# Tuning an antibody against ABC-three component system middle component 6

The target is ABC-three component system middle component 6 from Acinetobacter, possibly a single domain of it: MLILTERNPDNSLYYLGSRVITFFYENNQEFYITELYSLISQEINLPFHRFILTLDWLFMLGIISDSHSGKVSLCI

The starting antibody Fv, with heavy (H:) and light (L:) chains each numbered sequentially, is: VH: EVQLVESGGGLVQPKGSLKLSCAASGFTFSNFAMNWVRQAPGKGLEWVARIQDEIDNYVTYYADSVKDRFTISRDDSQSMLYLQMNNLKTEDTAMYYCVRSSVTYWGQGTSVTVSS VL: DIQMTQSPASLSASVGETVTITCRASGNIYIEVAWFQQKQGKSPQLLVYNANFLGDGVPSRFSGSGSGTQYSLKINSLQPEDFGSYYCQHDGDDSLTFGGGTKLEIK

Predicted structure:
Amino acid sequence: MLILTERNPDNSLYYLGSRVITFFYENNQEFYITELYSLISQEINLPFHRFILTLDWLFMLGIISDSHSGKVSLCI
Amino acid sequence: EVQLVESGGGLVQPKGSLKLSCAASGFTFSNFAMNWVRQAPGKGLEWVARIQDEIDNYVTYYADSVKDRFTISRDDSQSMLYLQMNNLKTEDTAMYYCVRSSVTYWGQGTSVTVSS
Amino acid sequence: DIQMTQSPASLSASVGETVTITCRASGNIYIEVAWFQQKQGKSPQLLVYNANFLGDGVPSRFSGSGSGTQYSLKINSLQPEDFGSYYCQHDGDDSLTFGGGTKLEIK
């Protein structure tokens, strides 16, 4: 059983990342960054700077990608 | 539908105490930071206090004007927000609103009058 | 702390006119801006969130814009029900900050 600490910044980032991934999976489309932020912020309290860090992390892991139109989507 | 319903307002003497409540429904309460905002008669909006959600460890913040006199708290199991107001002053007279953060929703307000 | 400076403080206009209300933040607020309408004796009601997204059921004659430190609410073709007070709001990490309000009155 994995034990996670409540004060670990990585735990917060993992949580937010999982919510972003779940949102993409459930909606099955691409979004502009501000559009994505506005939709997810309706479901959870999400400061914009934390959202950007979460996206940067998901990009680095190759979980999401961008297009030259300025949208983001899941990589399969 | 998001609903926030405040209660517990009333008339109270200076240096008295009052506890406000807010019942929330229509959303996952534990996912949102919650606030109290007040509006004195004929005046603009003034933020009073904030309590974060569980992921941010329920950290609290207060406006300087109410610090050490007011205490914000929440009960996620009952979807309730509270404001304990102690050592009340006449300048605390206002309509008090329960306000959700992120995409902001407002309750209808509860009136507090501090008068001798 | 971020401070929000809203202008104008009051505005007179006729039905059918277009008006614009502005808020300037003391620092970059990264689209974390909402606009509210408050009618006399009522609580504030959401119009626009995250700078330019309309709240549910808000008429399309309302629009928000801006970036960085300057944001605007535009009301096209004013209707009788649009008269009242308007507030901008920044939702920061630890607090909410409000503009001073704009009272929109019928001319």

Every structure here is modeled, and every statement about binding is a prediction drawn from those models rather than a measurement.

## Variant 1

H:p.Phe32His + L:p.Ile31Asp + L:p.Phe53Trp scores below the starting design. In that design, H:Phe32 rests against Gln42, Glu43 and Ile44 (unprefixed residues are the target's), L:Ile31 against Thr34 and Phe48, and L:Phe53 against Thr34, Glu35 and Ser38. The variant has no reliable placement, so its contacts are unknown. Making two hydrophobic side chains polar may weaken the packing.

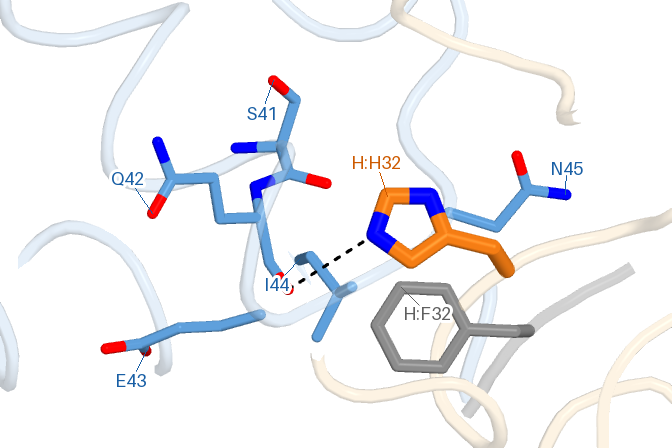
H:p.Phe32His near Gln42, Glu43 and Ile44, with the old side chain gray, the new one orange and target residues blue. The close-ups each come from a single predicted structure, whose polar contacts are dashed; a bond that most other predictions lack is treated as absent in the text.

## Variant 2

H:p.Asp56Thr + L:p.Glu32Met is expected to hurt. H:Asp56, in CDR-H2, forms a salt bridge with Arg50, while L:Glu32, in CDR-L1, hydrogen-bonds to Tyr37 and the Phe48 backbone. Threonine lacks the charge and methionine is a poor hydrogen-bond partner, which may be why no dependable model emerges. The starting design remains the current lead.

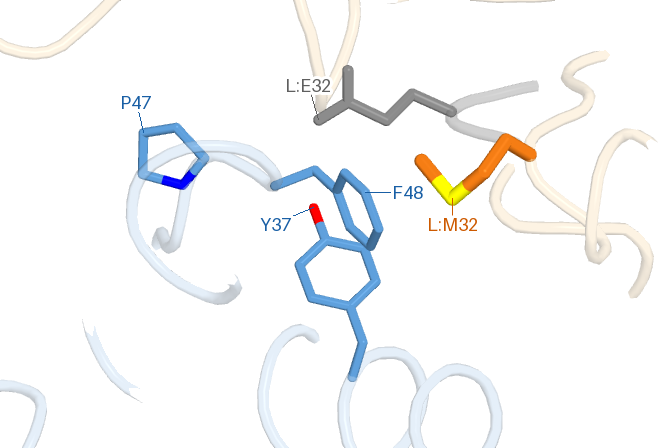
L:p.Glu32Met beside Tyr37, Pro47 and Phe48.

## Variant 3

H:p.Asn31Asp + H:p.Val103Tyr + L:p.Glu32Asp + L:p.Asp93Pro scores below the current lead. In the lead, H:Asn31 bonds to the backbones of Glu43 and Asn45, H:Val103 sits against Gln42, and L:Asp93 only grazes Pro47 and His49. The variant's placement is uncertain. Tyrosine may crowd the valine's site, or the shorter L:Asp32 may fall short of its partners.

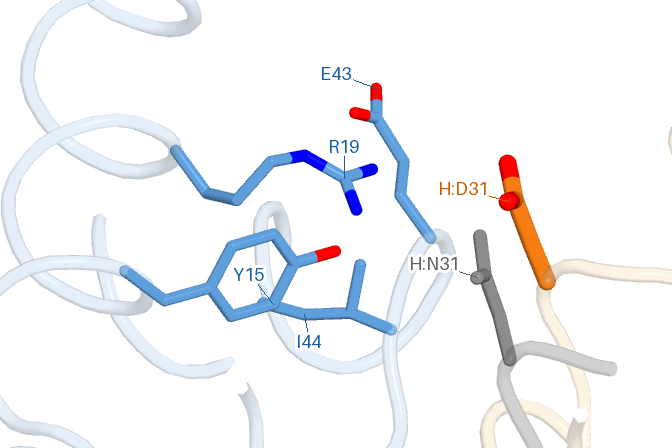
H:p.Asn31Asp among Tyr15, Arg19, Glu43 and Ile44.

## Variant 4

H:p.Asn57Ser + L:p.Tyr49Phe is expected to help, and becomes the current lead. Neither residue at H:57 keeps hold of the target. Framework residue L:Tyr49 lies against Ser38 and hydrogen-bonds to Gln42; phenylalanine gives up that bond and packs against both. The hydroxyl therefore seems dispensable, although the contacts do not show which substitution supplies the gain.

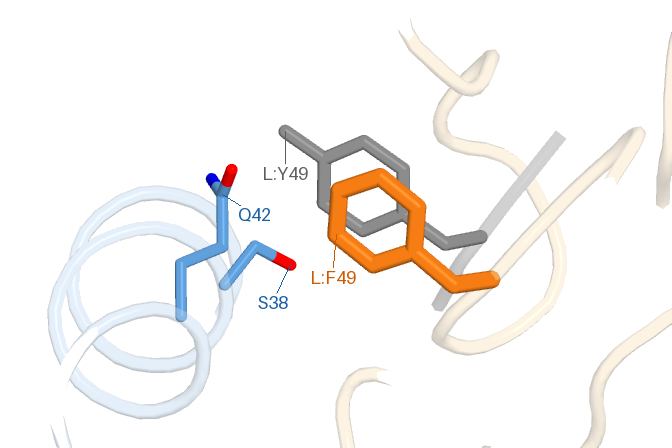
L:p.Tyr49Phe next to Ser38 and Gln42.

## Variant 5

H:p.Ile55Thr + H:p.Ser101Phe + L:p.Phe49Lys + L:p.Asn50Ser falls far below the current lead and cannot be placed with confidence. It shrinks the side chain touching Tyr15, adds bulk near Asn45 and swaps the ring on Ser38 and Gln42 for a charge. It also removes L:Asn50, which lies on Tyr37 and hydrogen-bonds to Ser38 and Ser41. Serine may be too short to span those helical positions.

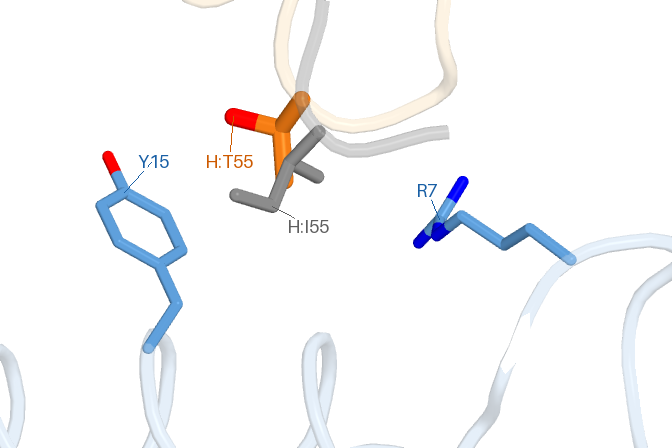
H:p.Ile55Thr with Arg7 and Tyr15.

## Variant 6

H:p.Ala33Arg + H:p.Ile55Trp is expected to hurt considerably. H:Ala33, in CDR-H1, only brushes Asn45, and H:Ile55, in CDR-H2, leans on Tyr15. Both replacements are much larger and may be hard to accommodate among the current lead's other residues, but there is no trustworthy model to check.

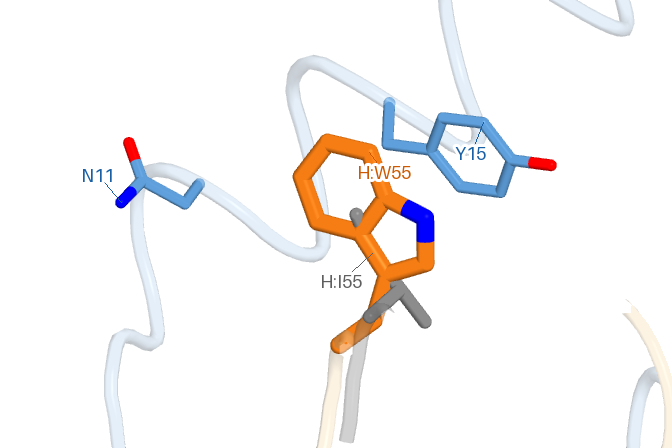
H:p.Ile55Trp near Asn11 and Tyr15.

## Variant 7

H:p.Arg100Asn + L:p.Ile31Tyr scores far below the current lead, with no settled placement. H:Arg100 scarcely reaches Gln42, so any role it has may lie in supporting CDR-H3. L:Ile31 fits against Thr34 and Phe48, where tyrosine could be too large. As in variant 1, losing this isoleucine accompanies a drop, but again it does not change alone.

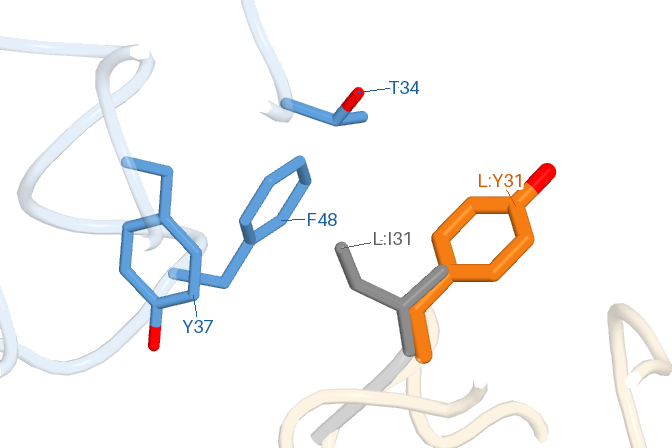
L:p.Ile31Tyr laid onto the earlier design's pose, with Thr34, Tyr37 and Phe48.

## Variant 8

H:p.Ala33Arg + H:p.Asp53Tyr + H:p.Ile55Trp scores far above the current lead and replaces it. Positions H:33 and H:53 previously only skimmed Asn45. Now H:Arg33 hydrogen-bonds to it, and H:Tyr53 lies against it while bonding to its backbone. H:Trp55 extends the Tyr15 contact to Ser12 and Ile44. H:Phe32, H:Ser101 and H:Ser102 also engage Asn45, although L:Ile31 leaves Phe48.

The only difference from variant 6 is H:p.Asp53Tyr, so tyrosine is decisive in this background. Its ring and hydroxyl plausibly complete a pocket around Asn45.

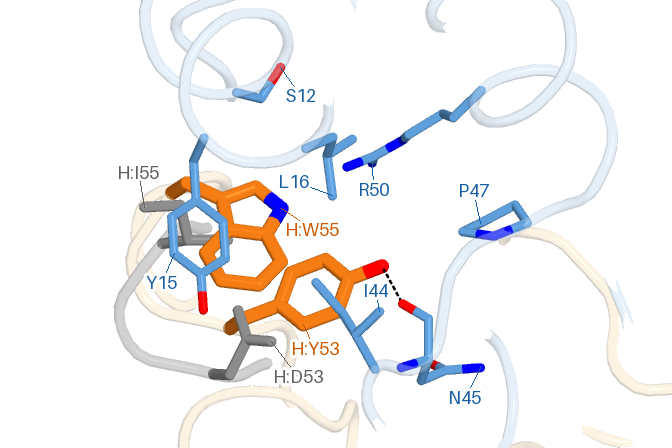
H:p.Ile55Trp and H:p.Asp53Tyr with Ser12, Tyr15, Ile44 and Asn45.

## Variant 9

H:p.Arg33Ala + H:p.Tyr53Asp + H:p.Trp55Ile + L:p.Val33Leu is expected to hurt badly. It undoes variant 8 and alters a light-chain position with no lasting target contact. Positions H:33 and H:53 go back to skimming Asn45, H:Ser101 and H:Ser102 lose it, and H:Ile55 misses Ile44. L:Asp93 picks up Pro47 and His49, but that apparently cannot make up for dismantling the pocket.

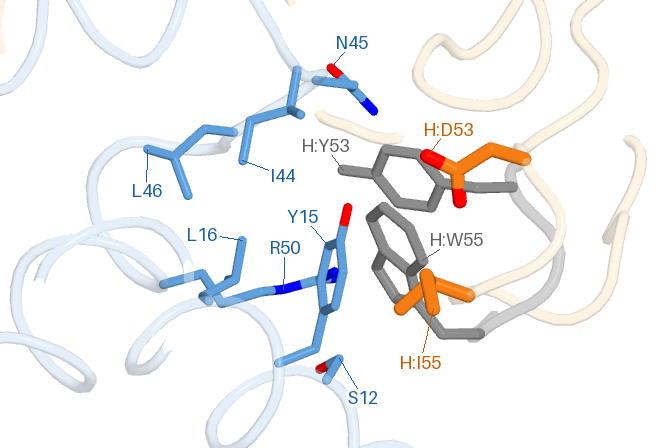
H:p.Trp55Ile and H:p.Tyr53Asp with Ser12, Tyr15, Ile44 and Asn45.

## Variant 10

H:p.Arg33His + H:p.Ser102Gly + L:p.Phe49Leu + L:p.Asp93Arg scores below the current lead. H:His33 and H:Gly102 still bond to Asn45 through their backbones, but the arginine's side-chain bond is gone. L:Leu49 loses the ring's contacts with Ser38 and Gln42. L:Arg93 finds a salt bridge with Glu6, while the antibody shifts and sheds packing on Ile44, Asn45 and Phe48. A new charge pair does not guarantee a better interface.

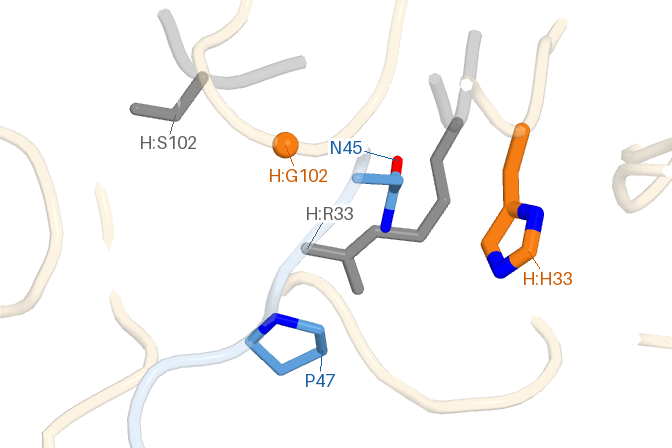
H:p.Arg33His and H:p.Ser102Gly around Asn45 and Pro47.

## Variant 11

H:p.Asn31Asp + H:p.Ser101Pro + L:p.Tyr30Ile + L:p.Phe53Trp is expected to help, and takes over as the current lead. H:Asp31 gives up the bond to Glu43's backbone, keeps those to Tyr15 and Asn45, and gains a salt bridge with Arg19. L:Trp53 broadens the Ser38 contact to Glu35 and Leu39 and adds a hydrogen bond to Ser38. H:Pro101 and L:Ile30 preserve packing on Asn45 and Phe48, respectively.

Elsewhere, L:Asp91 bonds to Asn45, L:Asp93 bonds to His49 and L:Ile31 regains Phe48, while L:Glu32 loses Tyr37 and H:Arg33 its backbone bond. The added charge pair and larger ring are plausible contributors. Both appeared in poorer combinations (variants 3 and 1), so a combination's outcome need not apply to each member.

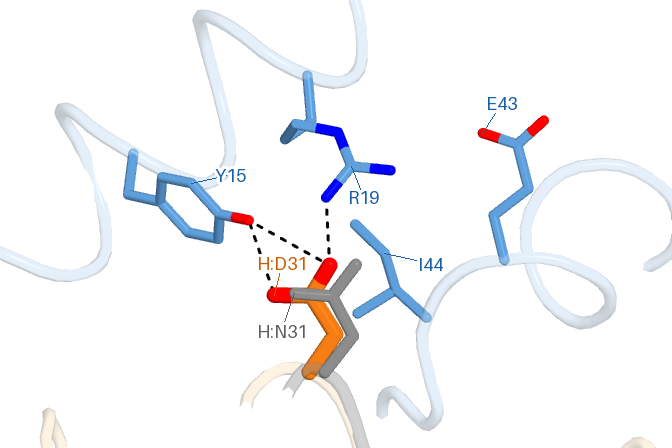
H:p.Asn31Asp with Tyr15, Arg19, Glu43 and Ile44.

## Variant 12

H:p.Phe32Leu + H:p.Asp56Tyr lands far below the current lead, and the model cannot position it reliably. H:Phe32 covers Glu43, Ile44 and Asn45, a stretch that leucine may fill less well. Tyrosine at H:56 cannot reproduce the salt bridge with Arg50. Either loss could matter, echoing variants 1 and 2.

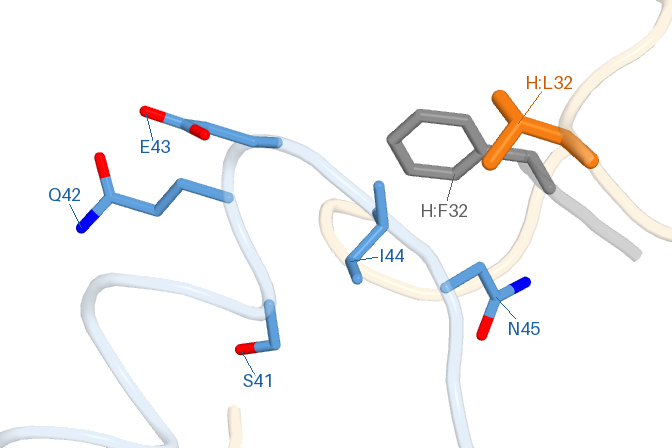
H:p.Phe32Leu beside Glu43, Ile44 and Asn45.

## Variant 13

H:p.Tyr53Phe + H:p.Ser102Tyr + L:p.Asn50Pro + L:p.Asp93Glu is expected to hurt substantially. No credible placement results, but the chemistry suggests reasons. Phenylalanine lacks the hydroxyl for bonding to Asn45's backbone, and tyrosine adds bulk where H:Ser102 approaches that same residue. Proline cannot replace the L:Asn50 bonds to Ser38 and Ser41, and glutamate lengthens the acid that meets His49.

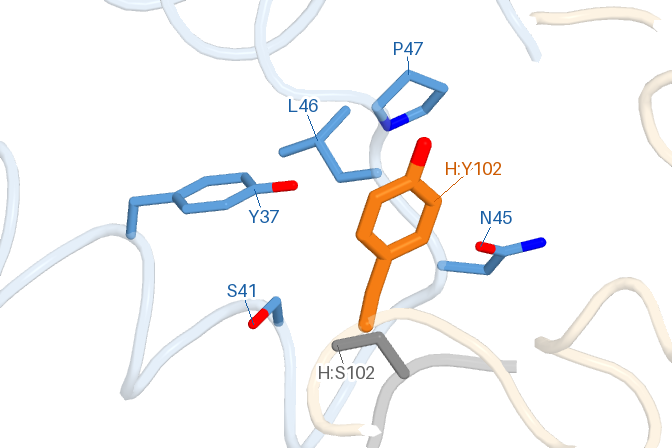
H:p.Ser102Tyr among Tyr37, Ser41, Asn45, Leu46 and Pro47.

## Variant 14

H:p.Phe32Leu + H:p.Tyr53Phe + L:p.Asn50Ile + L:p.Asp91Asn scores far below the current lead, again without a dependable model. H:Phe32, H:Tyr53 and L:Asp91 all meet Asn45 in the lead, and they lose a ring, a hydroxyl and a charge, respectively. Isoleucine at L:50 offers no side-chain hydrogen bond to the target's serines. Even conservative swaps may be costly when several converge on one site.

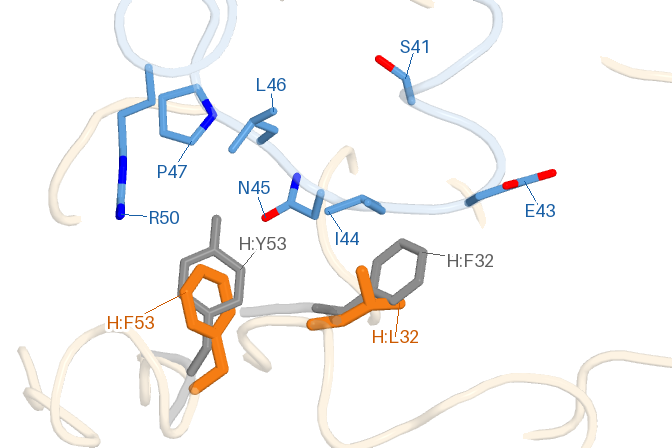
H:p.Phe32Leu and H:p.Tyr53Phe laid onto the earlier design's pose, with Glu43, Ile44 and Asn45.

## Variant 15

H:p.Tyr53Ala + L:p.Ile30Phe + L:p.Glu32Ala is expected to hurt a great deal. H:Ala53 loses both the packing and the bond to Asn45, and L:Ala32 loses the bond to Phe48's backbone. L:Phe30 still touches Phe48, making the alanines the likelier causes. Fresh packing elsewhere on Leu46, Gln42 and Ser38 comes with losses on Tyr15, Ser41 and Tyr37.

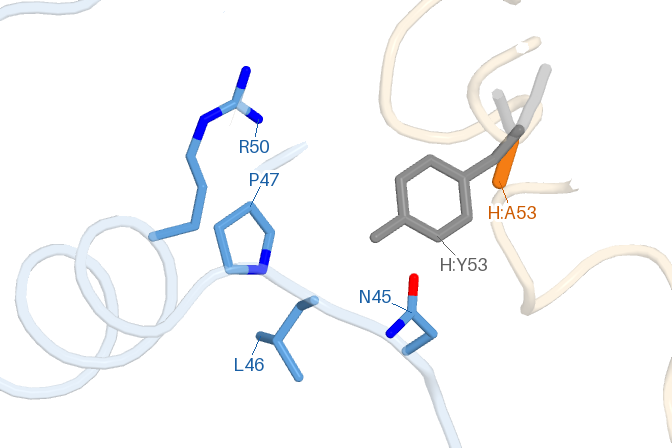
H:p.Tyr53Ala near Asn45, Leu46, Pro47 and Arg50.

## Variant 16

H:p.Tyr53Asp + L:p.Ile31Phe + L:p.Glu32Ile ends up far below the current lead, its placement unresolved. Aspartate at H:53 hardly reached Asn45 in earlier designs, and isoleucine at L:32 cannot supply glutamate's bond to the Phe48 backbone. L:Ile31 nestles among Thr34, Tyr37 and Phe48, where a ring may fit poorly, consistent with variant 7.

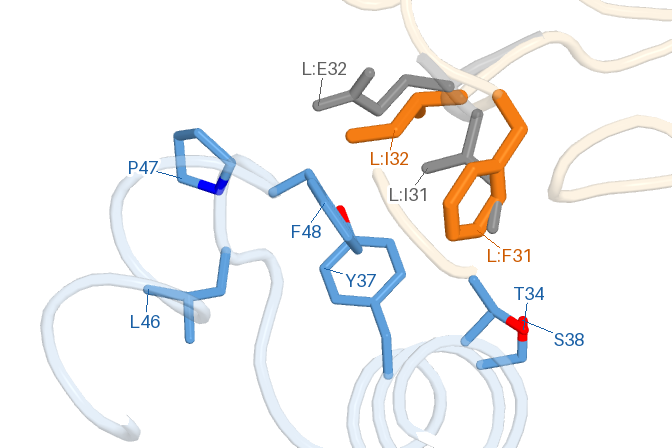
L:p.Ile31Phe and L:p.Glu32Ile laid onto the earlier design's pose, with Thr34, Tyr37 and Phe48.

## Variant 17

H:p.Phe32His + H:p.Arg33Glu + L:p.Ile30Tyr is expected to hurt markedly. H:His32 keeps Ile44 and bonds to Glu43's backbone, but no longer covers Asn45. H:Glu33 still bonds to Asn45 but lacks arginine's contact with Pro47, while L:Tyr30 stays on Phe48. The antibody shifts, losing packing from H:Pro101, H:Val103 and L:Phe49. Keeping a bond to Asn45 seems insufficient when the surrounding fit changes.

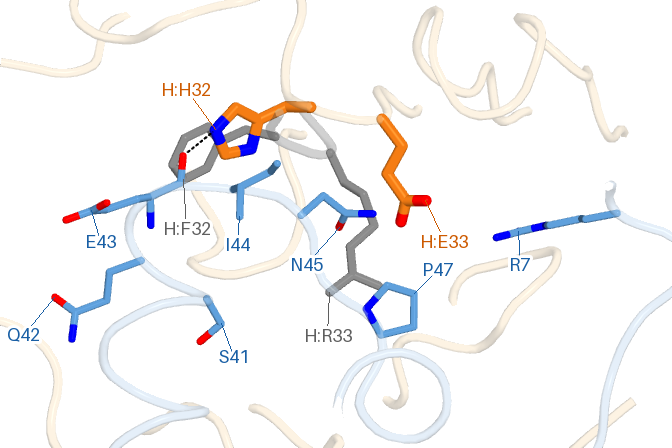
H:p.Phe32His and H:p.Arg33Glu with Glu43, Ile44, Asn45 and Pro47.

## Variant 18

H:p.Arg100Gly + L:p.Asp91Val scores far below the current lead and yields no convincing placement. Valine cannot make the hydrogen bond from L:Asp91, in CDR-L3, to Asn45. H:Arg100 has little contact with Gln42, yet both variants that replace it fare much worse. Glycine may loosen CDR-H3, though neither variant isolates that position.

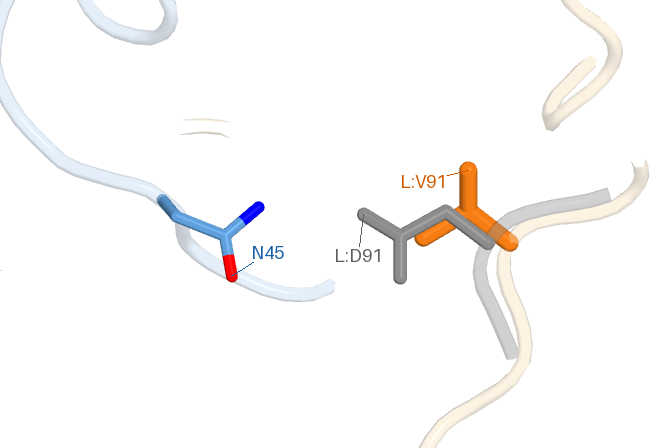
L:p.Asp91Val laid onto the earlier design's pose, beside Asn45.

## The resulting design

Variant 11 is the best overall, carrying forward the substitutions of variants 4 and 8 along with its own. It scores far above the start, and its interface is modeled with confidence.

Its sequences are: VH: EVQLVESGGGLVQPKGSLKLSCAASGFTFSDFRMNWVRQAPGKGLEWVARIQYEWDSYVTYYADSVKDRFTISRDDSQSMLYLQMNNLKTEDTAMYYCVRPSVTYWGQGTSVTVSS VL: DIQMTQSPASLSASVGETVTITCRASGNIIIEVAWFQQKQGKSPQLLVFNANWLGDGVPSRFSGSGSGTQYSLKINSLQPEDFGSYYCQHDGDDSLTFGGGTKLEIK

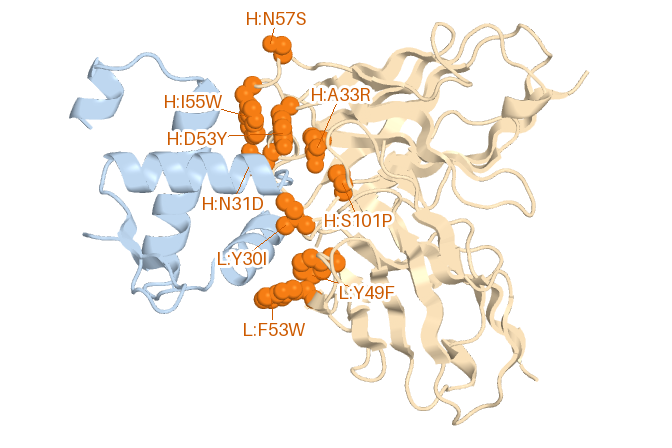
The whole final complex, with the target pale blue, the antibody pale orange and side chains that differ from the start as orange spheres.

## What this target wants

The predictions favor enclosing Asn45, in the target's loop, with both packing and hydrogen bonds. Tyrosine at H:53 has the clearest support. Around it, the best design uses H:Phe32 and H:Pro101 for packing, H:Arg33 and L:Asp91 for side-chain bonds, and a small H:Ser102 that bonds through its backbone.

On the flanks, the models favor acids at H:31 and H:56 facing Arg19 and Arg50, and glutamate at L:32 for the Phe48 backbone. Broad rings suit the helical surfaces: H:Trp55 on Ser12 and Tyr15, and L:Phe49 and L:Trp53 around Ser38. A compact hydrophobic L:Ile31 and a hydrogen-bonding L:Asn50 complete the fit near Tyr37. Position L:30 reaches Phe48 with either isoleucine or a ring.

The predictions argue against removing the ring or hydroxyl at H:53, replacing H:Phe32 or H:Arg100, putting a ring or charge at L:31, and discarding the polar groups at H:56, L:32, L:50 or L:91. These warnings come from combined substitutions, so they are firmer for the combinations than for any single position.